The surface that the nanobody covers on the eukaryotic 13 kDa ribonucleoprotein-associated protein centres on a helix bearing both acidic and hydrophobic side chains, and extends to an N-terminal loop and the C-terminal helix.

The target sequence is: MSAQPNPKAFPLANAQLTNQILDLIQQAQHYKQLKKGANEATKTLNRGICEFIVMTADVEPIEIVLHLPLLCEDKNVPYVFLPSKTALGRACGVSRPVIAASVTTNEARELNAQIQAVKNEIEKLLI

The starting nanobody is: QVQLQESGGGLVQPGGSLRLSCAASGRIPSSSADSWFRQAPGKEREFVAVAMRKSGRKFYADSVQGRFTVSRDDAKNTVYLQMNSLKPEDTAVYYCAILTLGPDDEVVEYWGQGTQVTVSS

Predicted starting complex, target first:
Amino acid sequence: MSAQPNPKAFPLANAQLTNQILDLIQQAQHYKQLKKGANEATKTLNRGICEFIVMTADVEPIEIVLHLPLLCEDKNVPYVFLPSKTALGRACGVSRPVIAASVTTNEARELNAQIQAVKNEIEKLLI
Amino acid sequence: QVQLQESGGGLVQPGGSLRLSCAASGRIPSSSADSWFRQAPGKEREFVAVAMRKSGRKFYADSVQGRFTVSRDDAKNTVYLQMNSLKPEDTAVYYCAILTLGPDDEVVEYWGQGTQVTVSS
Repeated sequence: MSAQPNPKAFPLANAQLTNQILDLIQQAQHYKQLKKGANEATKTLNRGICEFIVMTADVEPIEIVLHLPLLCEDKNVPYVFLPSKTALGRACGVSRPVIAASVTTNEARELNAQIQAVKNEIEKLLI
Repeated sequence: QVQLQESGGGLVQPGGSLRLSCAASGRIPSSSADSWFRQAPGKEREFVAVAMRKSGRKFYADSVQGRFTVSRDDAKNTVYLQMNSLKPEDTAVYYCAILTLGPDDEVVEYWGQGTQVTVSS
């Protein structure tokens, strides 16, 4: 079982950003600002309610999520790969792996600062 | 149907430079990623660099960051990989790949045949 990230999974978050994102995702689940799965993430992008997208670099086959980076480019939405679908599943509050998730917009402000901080860190992966 | 042809490979001494070219035949949509991968003998293919056409965002493997630059010339329909400060570890067959969205939001991949880069004293 290869644990190596798929070479098509770019950009890949480092350990610090991964932990920051997973913590935010746990909170987003509590505030009902989280959609889980590649199909649900796609819907949030098309509906314009998506703040950022996470995917996992260990999904097999990776082609299940490869449309998301390109769609995020079309929608000007930040995106990043995390190393582990199992860790993302735990952060999402489910007992199964999660291969993609969308953190959605909420006007309530509880998570606004953390969401913006994560978006800023994702943008730093850009040149 | 898009066809890709790499060129510019060759033998170069450590510390040298090469520029790889990837000429595309056919129209490439703006929802595309212009990528470079490489494969050394006995190793799995690995990511090198990518430029996202829509945003202009670029990503590089850690092993090449600061030494390689990906770019595009739209008039020539050509993608480039400028490789500076080459090391023996960079020896590999380099592949150009363009990933794009198809009409049903499926990813379509186009790949070249590869060009050999050899860094040896």

Residues are numbered sequentially along each chain, not by an antibody scheme. Initially, CDR1 and CDR2 meet the target's Glu73 and Asp74, CDR3 lies over its Leu66, His67 and Leu70, and the framework covers its Pro7, Lys8 and Phe10. All structures and effects on binding are computed, not measured. Each trial mutates the parent sequence, the best nanobody so far, which is replaced only when a variant outranks it.

The first trial, V50F+K54Y+S55Y, alters Val50, which rests on target Phe10, Lys54, which forms a salt bridge with target Asp74, and Ser55, which hydrogen-bonds to target Glu73. The variant ranks far lower. It cannot be placed reliably on the target, perhaps because three added rings crowd CDR2 while removing polar contacts.

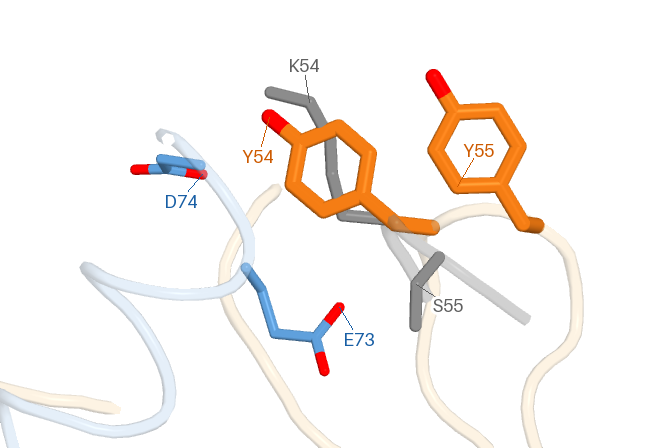
K54Y+S55Y overlaid on the parent pose near Glu73 and Asp74, with old side chains gray, new ones orange and target residues blue. In every panel, a dashed line is a polar contact in that particular model; the text goes by what most predictions agree on, which may be fewer bonds.

The second trial, S55I, replaces only the serine bonded to target Glu73. Binding is predicted to weaken greatly, and no dependable pose emerges. Isoleucine has no hydroxyl to offer the carboxylate, and its branched bulk may also fit poorly.

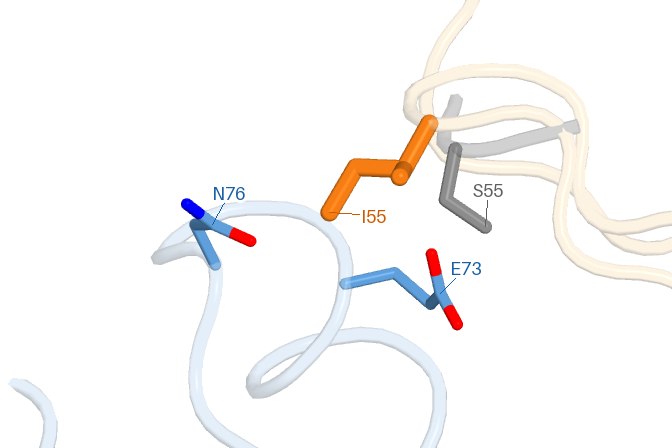
S55I beside target Glu73 and Asn76.

In S32V+A33M+R57M, two residues that graze target Leu70 change along with Arg57, which pairs with target Glu73 and Glu123 and leans on Leu126. This combination ranks far worse, with no settled binding mode. Lost charge pairing and added bulk in CDR1 are both plausible causes.

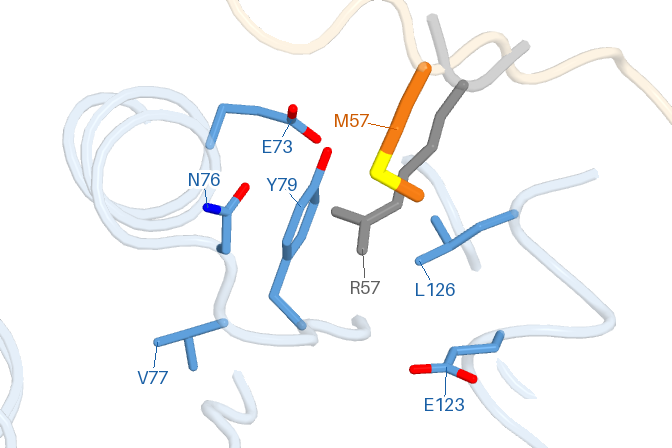
R57M among target Glu73, Glu123 and Leu126.

A33T+D104G+D105G involves marginal contacts: Ala33 brushes target Leu70, Asp105 brushes target His67, and Asp104 has no consistent partner. The result ranks lower. The new residues touch just as little, and binder Met52 even gains target Phe10, so contacts do not explain the decline. Two glycines may make CDR3 costlier to order.

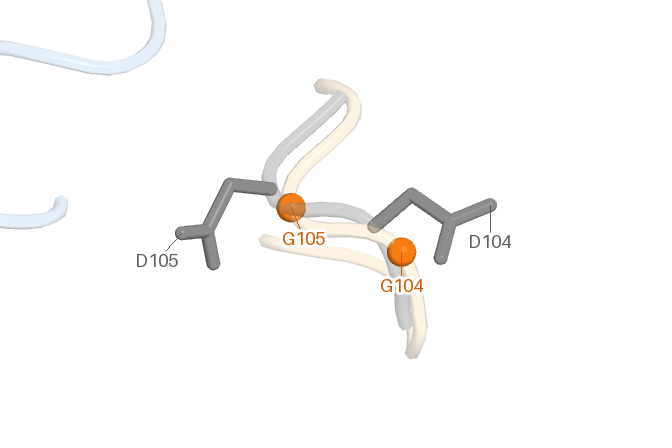
D104G+D105G, with no target residue close enough to draw.

F59W enlarges a ring that lies against target Phe10, Pro11 and Leu126. The ranking is essentially unchanged. Tryptophan keeps the first two partners but loses Leu126, and binder Val50 leaves Phe10, so the extra surface seems to buy nothing.

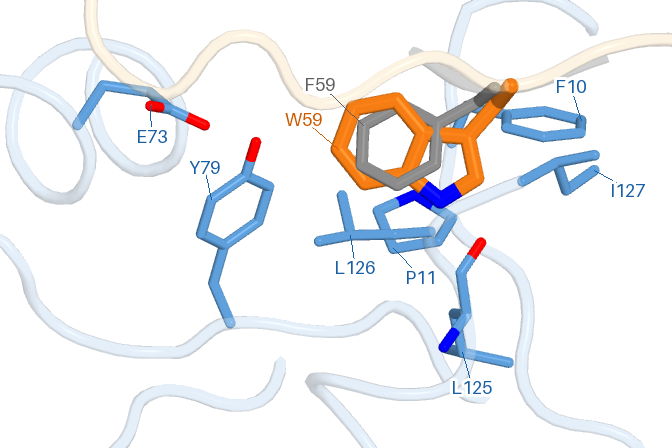
F59W near target Phe10, Pro11 and Leu126.

A33R puts a long cationic side chain in place of the methyl group at the edge of target Leu70. It is predicted to weaken binding sharply. The pose becomes uncertain, suggesting that there is too little room here to exploit the nearby acidic residues.

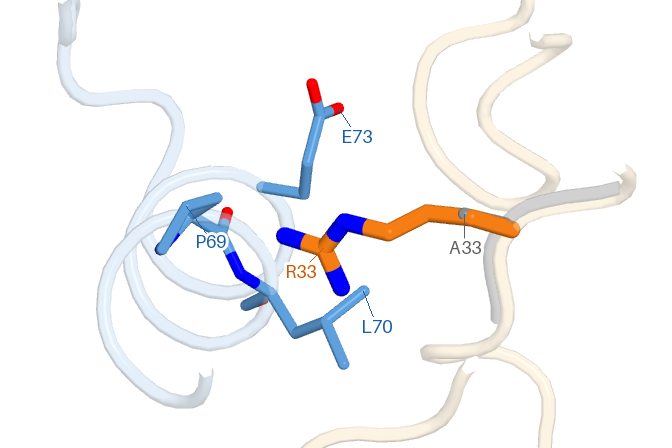
A33R overlaid on the parent pose, with target Pro69, Leu70 and Glu73.

S31T+R57Y+F59A changes Ser31, hydrogen-bonded to target Asp74, together with the salt-bridging Arg57 and the Phe59 ring on the target's Phe10 patch. The variant falls far down the ranking and has no trustworthy pose. Stripping hydrophobic and ionic contacts together probably matters, although the mutations cannot be separated.

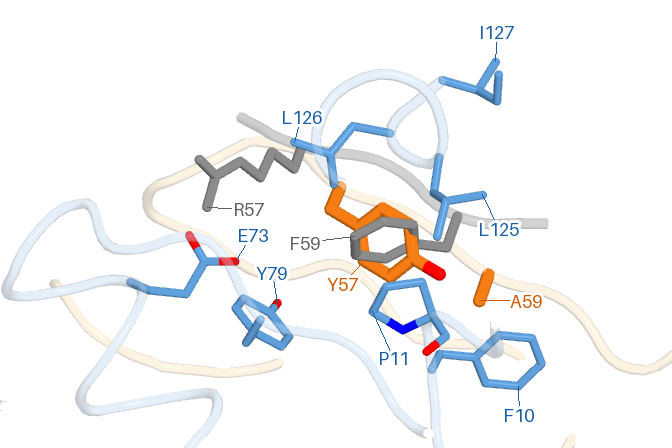
R57Y+F59A with target Phe10, Pro11, Glu73 and Leu126.

R57H exchanges the arginine that bridges target Glu73 and Glu123 for a compact, largely neutral ring. It ranks higher and becomes the parent sequence. His57 nestles against target Pro11, Tyr79 and Leu126 and hydrogen-bonds to Tyr79, which may outweigh two exposed salt bridges. The nanobody also shifts: its framework leaves target Pro7, and its Phe47 moves from target Phe10 to Ile62.

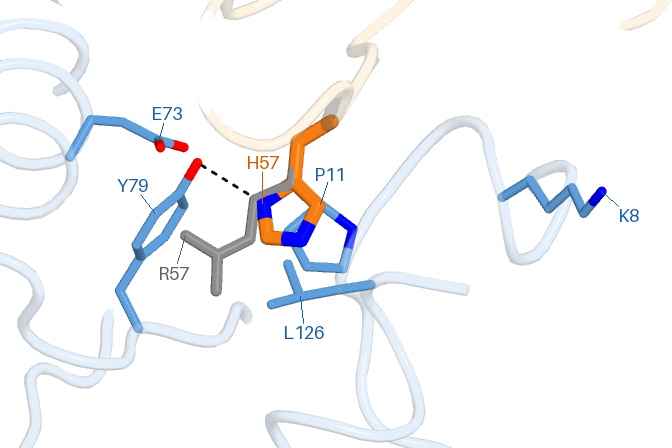
R57H, with the old binder overlaid on the new pose, near target Pro11, Glu73, Tyr79 and Leu126.

D105Y replaces an aspartate that now touches target Leu71, bonds through the backbone to His67, and pairs with Lys75 while lying near the like-charged Asp74. Predicted binding stays about level, and the mutation is not kept. Tyr105 lies on target Leu71 and Lys75, so relief of repulsion may merely offset the lost polar bonds.

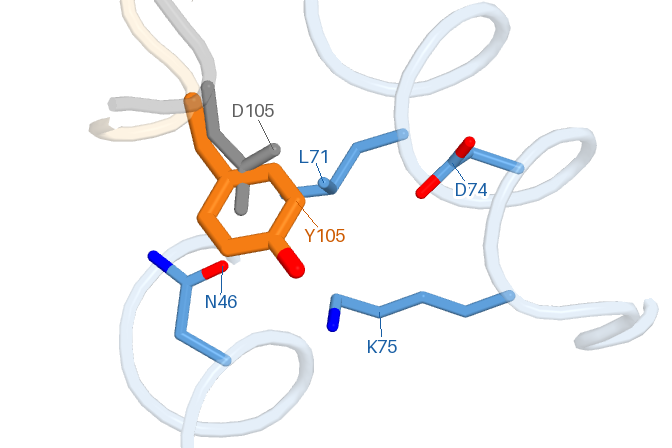
D105Y beside target Leu71, Asp74 and Lys75.

S55K+F59M+L99Y alters the serine bonded to target Glu73, the phenylalanine now seated on target Leu66, Pro69 and Phe81, and a leucine that skims target Leu70. It ranks far below the parent sequence, without a convincing pose. Loss of Ser55 is a likely contributor, given S55I.

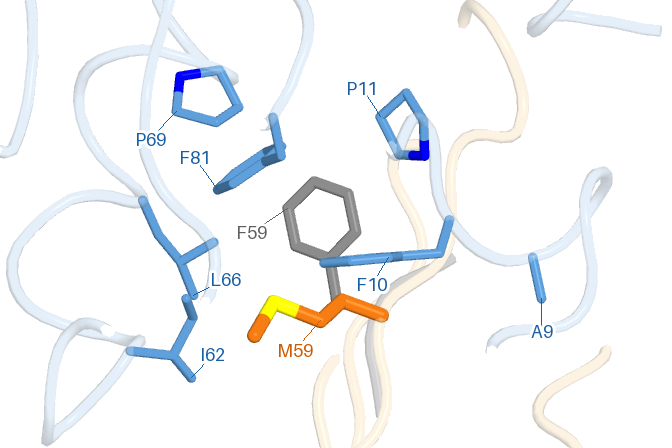
F59M overlaid on the parent pose, with target Leu66, Pro69 and Phe81.

A33L+G56D+F59I changes the same phenylalanine, the alanine beside target Leu70, and a glycine with no lasting target contact. Much weaker binding is predicted, and the complex is poorly defined. Crowding at position 33 would agree with A33R, though the other mutations may add to the cost.

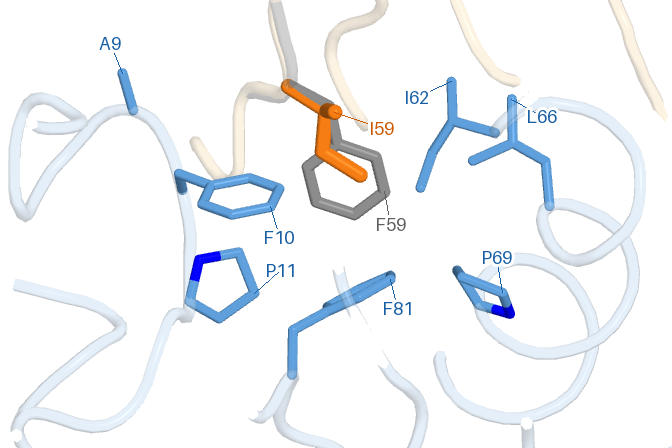
F59I overlaid on the parent pose, near target Phe10, Leu66, Pro69 and Phe81.

A33S+M52Y+D105Y revisits Ala33 at target Leu70 and Asp105 at target Lys75, and replaces Met52, which spans target Pro69, Leu70 and Glu73. The variant ranks far higher, and all three mutations are carried forward. The pose shifts, restoring framework contacts with target Pro7 and Phe10. Ser33 remains marginal, Tyr52 keeps the methionine's partners, and Tyr105 lies against target Thr42, Asn46, His67 and Leu71, hydrogen-bonding to Asn46. Since D105Y alone is neutral, its companions may help directly or let the tyrosine reach this site.

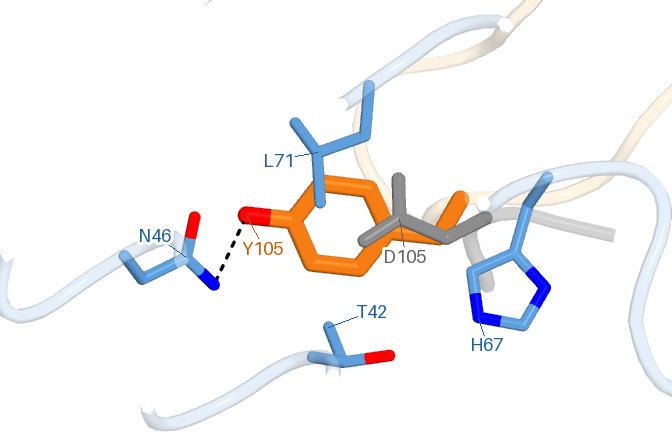
D105Y, with the old binder overlaid on the new pose, among target Thr42, Asn46, His67 and Leu71.

Y52F+H57R+L101A removes the Tyr52 hydroxyl, replaces a histidine now bonded to target Glu73, and shortens a leucine covering target His67, Leu70 and Leu71. Together they are predicted to weaken binding substantially. Phe52 keeps its partners and Arg57 regains both salt bridges, but Ala101 scarcely reaches the helix. Lost hydrophobic burial is a plausible cause, though it is not isolated.

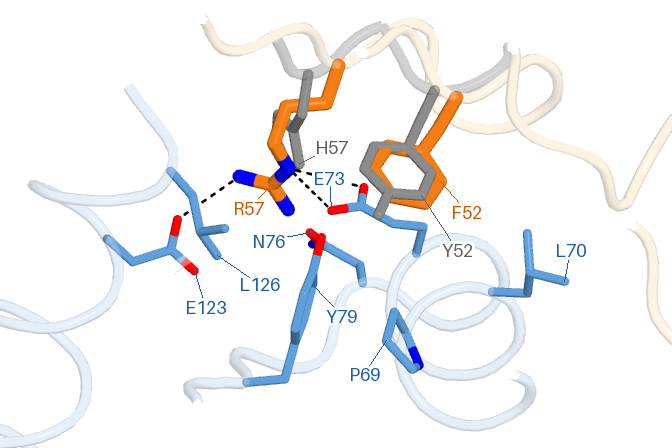
Y52F+H57R with target Pro69, Leu70, Glu73 and Glu123.

H57R alone replaces the histidine that contacts target Glu73 and Leu126. This reversion ranks worse, though less severely than the triple mutant, implicating Y52F, L101A or both in that larger drop. Arg57 pairs with target Glu73 and Glu123, but binder Phe59 loses target Pro11, Tyr79 and Leu125. Arginine may therefore hinder the seating of the neighbouring ring.

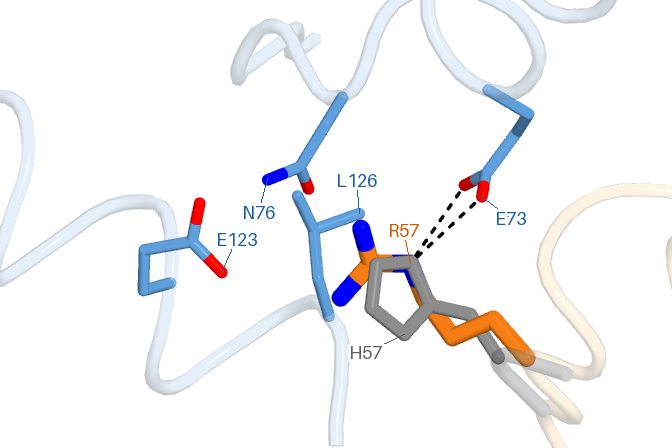
H57R near target Glu73, Glu123 and Leu126.

S32D+Y52G+L99D deletes the ring on target Pro69, Leu70 and Glu73 and places acids at two positions that lightly touch Leu70. The design ranks far worse and adopts no reliable pose. A cavity at position 52 and carboxylates beside a partly hydrophobic, acidic helix could each be responsible.

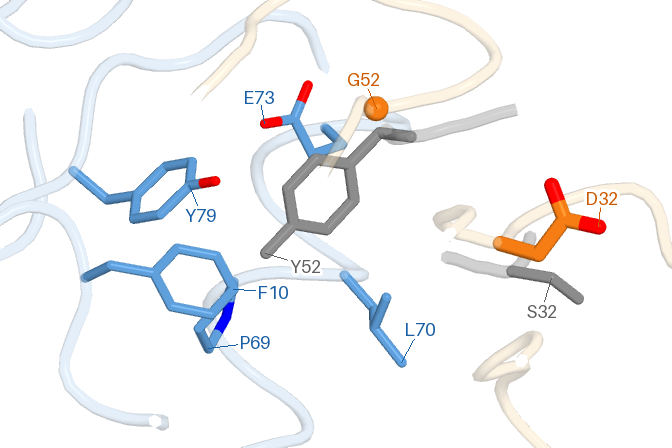
S32D+Y52G with target Pro69, Leu70 and Glu73.

K54R+H57R+F59L changes Lys54, resting on target Asp74, His57, bonded to target Glu73, and Phe59, lying against target Pro11, Tyr79, Leu125 and Leu126. The set is predicted to strengthen binding and becomes the parent sequence. Arg54 forms a salt bridge with target Asp74, Arg57 pairs with target Glu73 and bonds to the Leu126 backbone, and Leu59 contacts target Phe10 and Leu126. Because H57R alone ranks worse, the gain seems to depend on its companions: the smaller leucine may accommodate arginine, or the added salt bridge may compensate.

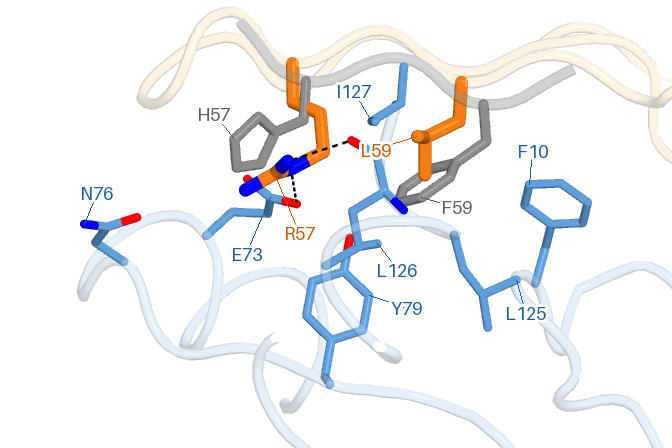
H57R+F59L among target Phe10, Glu73 and Leu126.

R54Y substitutes a neutral ring for the arginine paired with target Asp74. It ranks about the same and is not adopted. Tyr54 still lies against Asp74, which suggests that the salt bridge is dispensable.

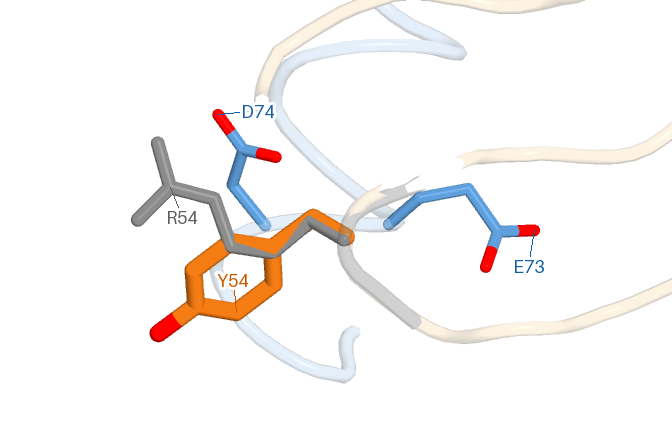
R54Y beside target Glu73 and Asp74.

The best design comes from the sixteenth trial, differs from the start by A33S+M52Y+K54R+F59L+D105Y, and ranks far above it with a confidently predicted interface.

Its sequence is: QVQLQESGGGLVQPGGSLRLSCAASGRIPSSSSDSWFRQAPGKEREFVAVAYRRSGRKLYADSVQGRFTVSRDDAKNTVYLQMNSLKPEDTAVYYCAILTLGPDYEVVEYWGQGTQVTVSS

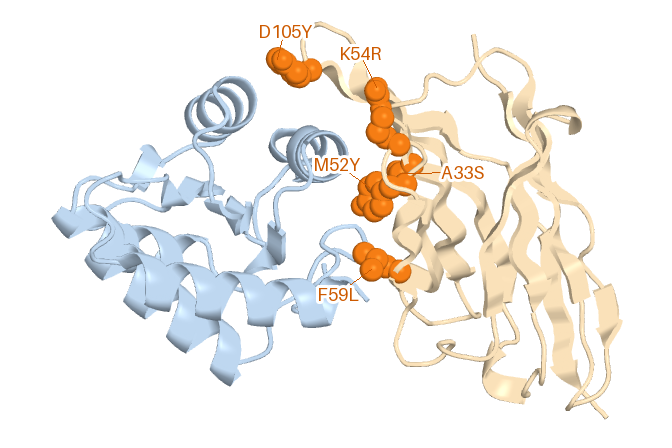
The final complex, with the target pale blue, the binder pale orange and side chains that differ from the start as orange spheres.

Against this target, the predictions favor hydrogen-bond donors at the acidic end of the central helix and hydrophobic cover along the rest. Binder Ser55 serves target Glu73, and every variant replacing it ranks far lower, whereas position 54 accepts arginine or tyrosine. Binder Tyr52, Leu101 and Tyr105 together cover the target from His67 to Glu73 and reach Asn46, while framework Phe37 and Phe47 hold the target's N-terminal loop. Binder positions 57 and 59, near target Leu126, appear best chosen together: histidine with phenylalanine, or arginine with leucine, a pairing seen only alongside Arg54. Position 33 is favored small, as alanine or serine. The predictions disfavor bulk at binder positions 33 and 55 and, on the evidence of combined mutations only, truncation at 52 or 101, acids facing target Leu70, and paired glycines at 104 and 105.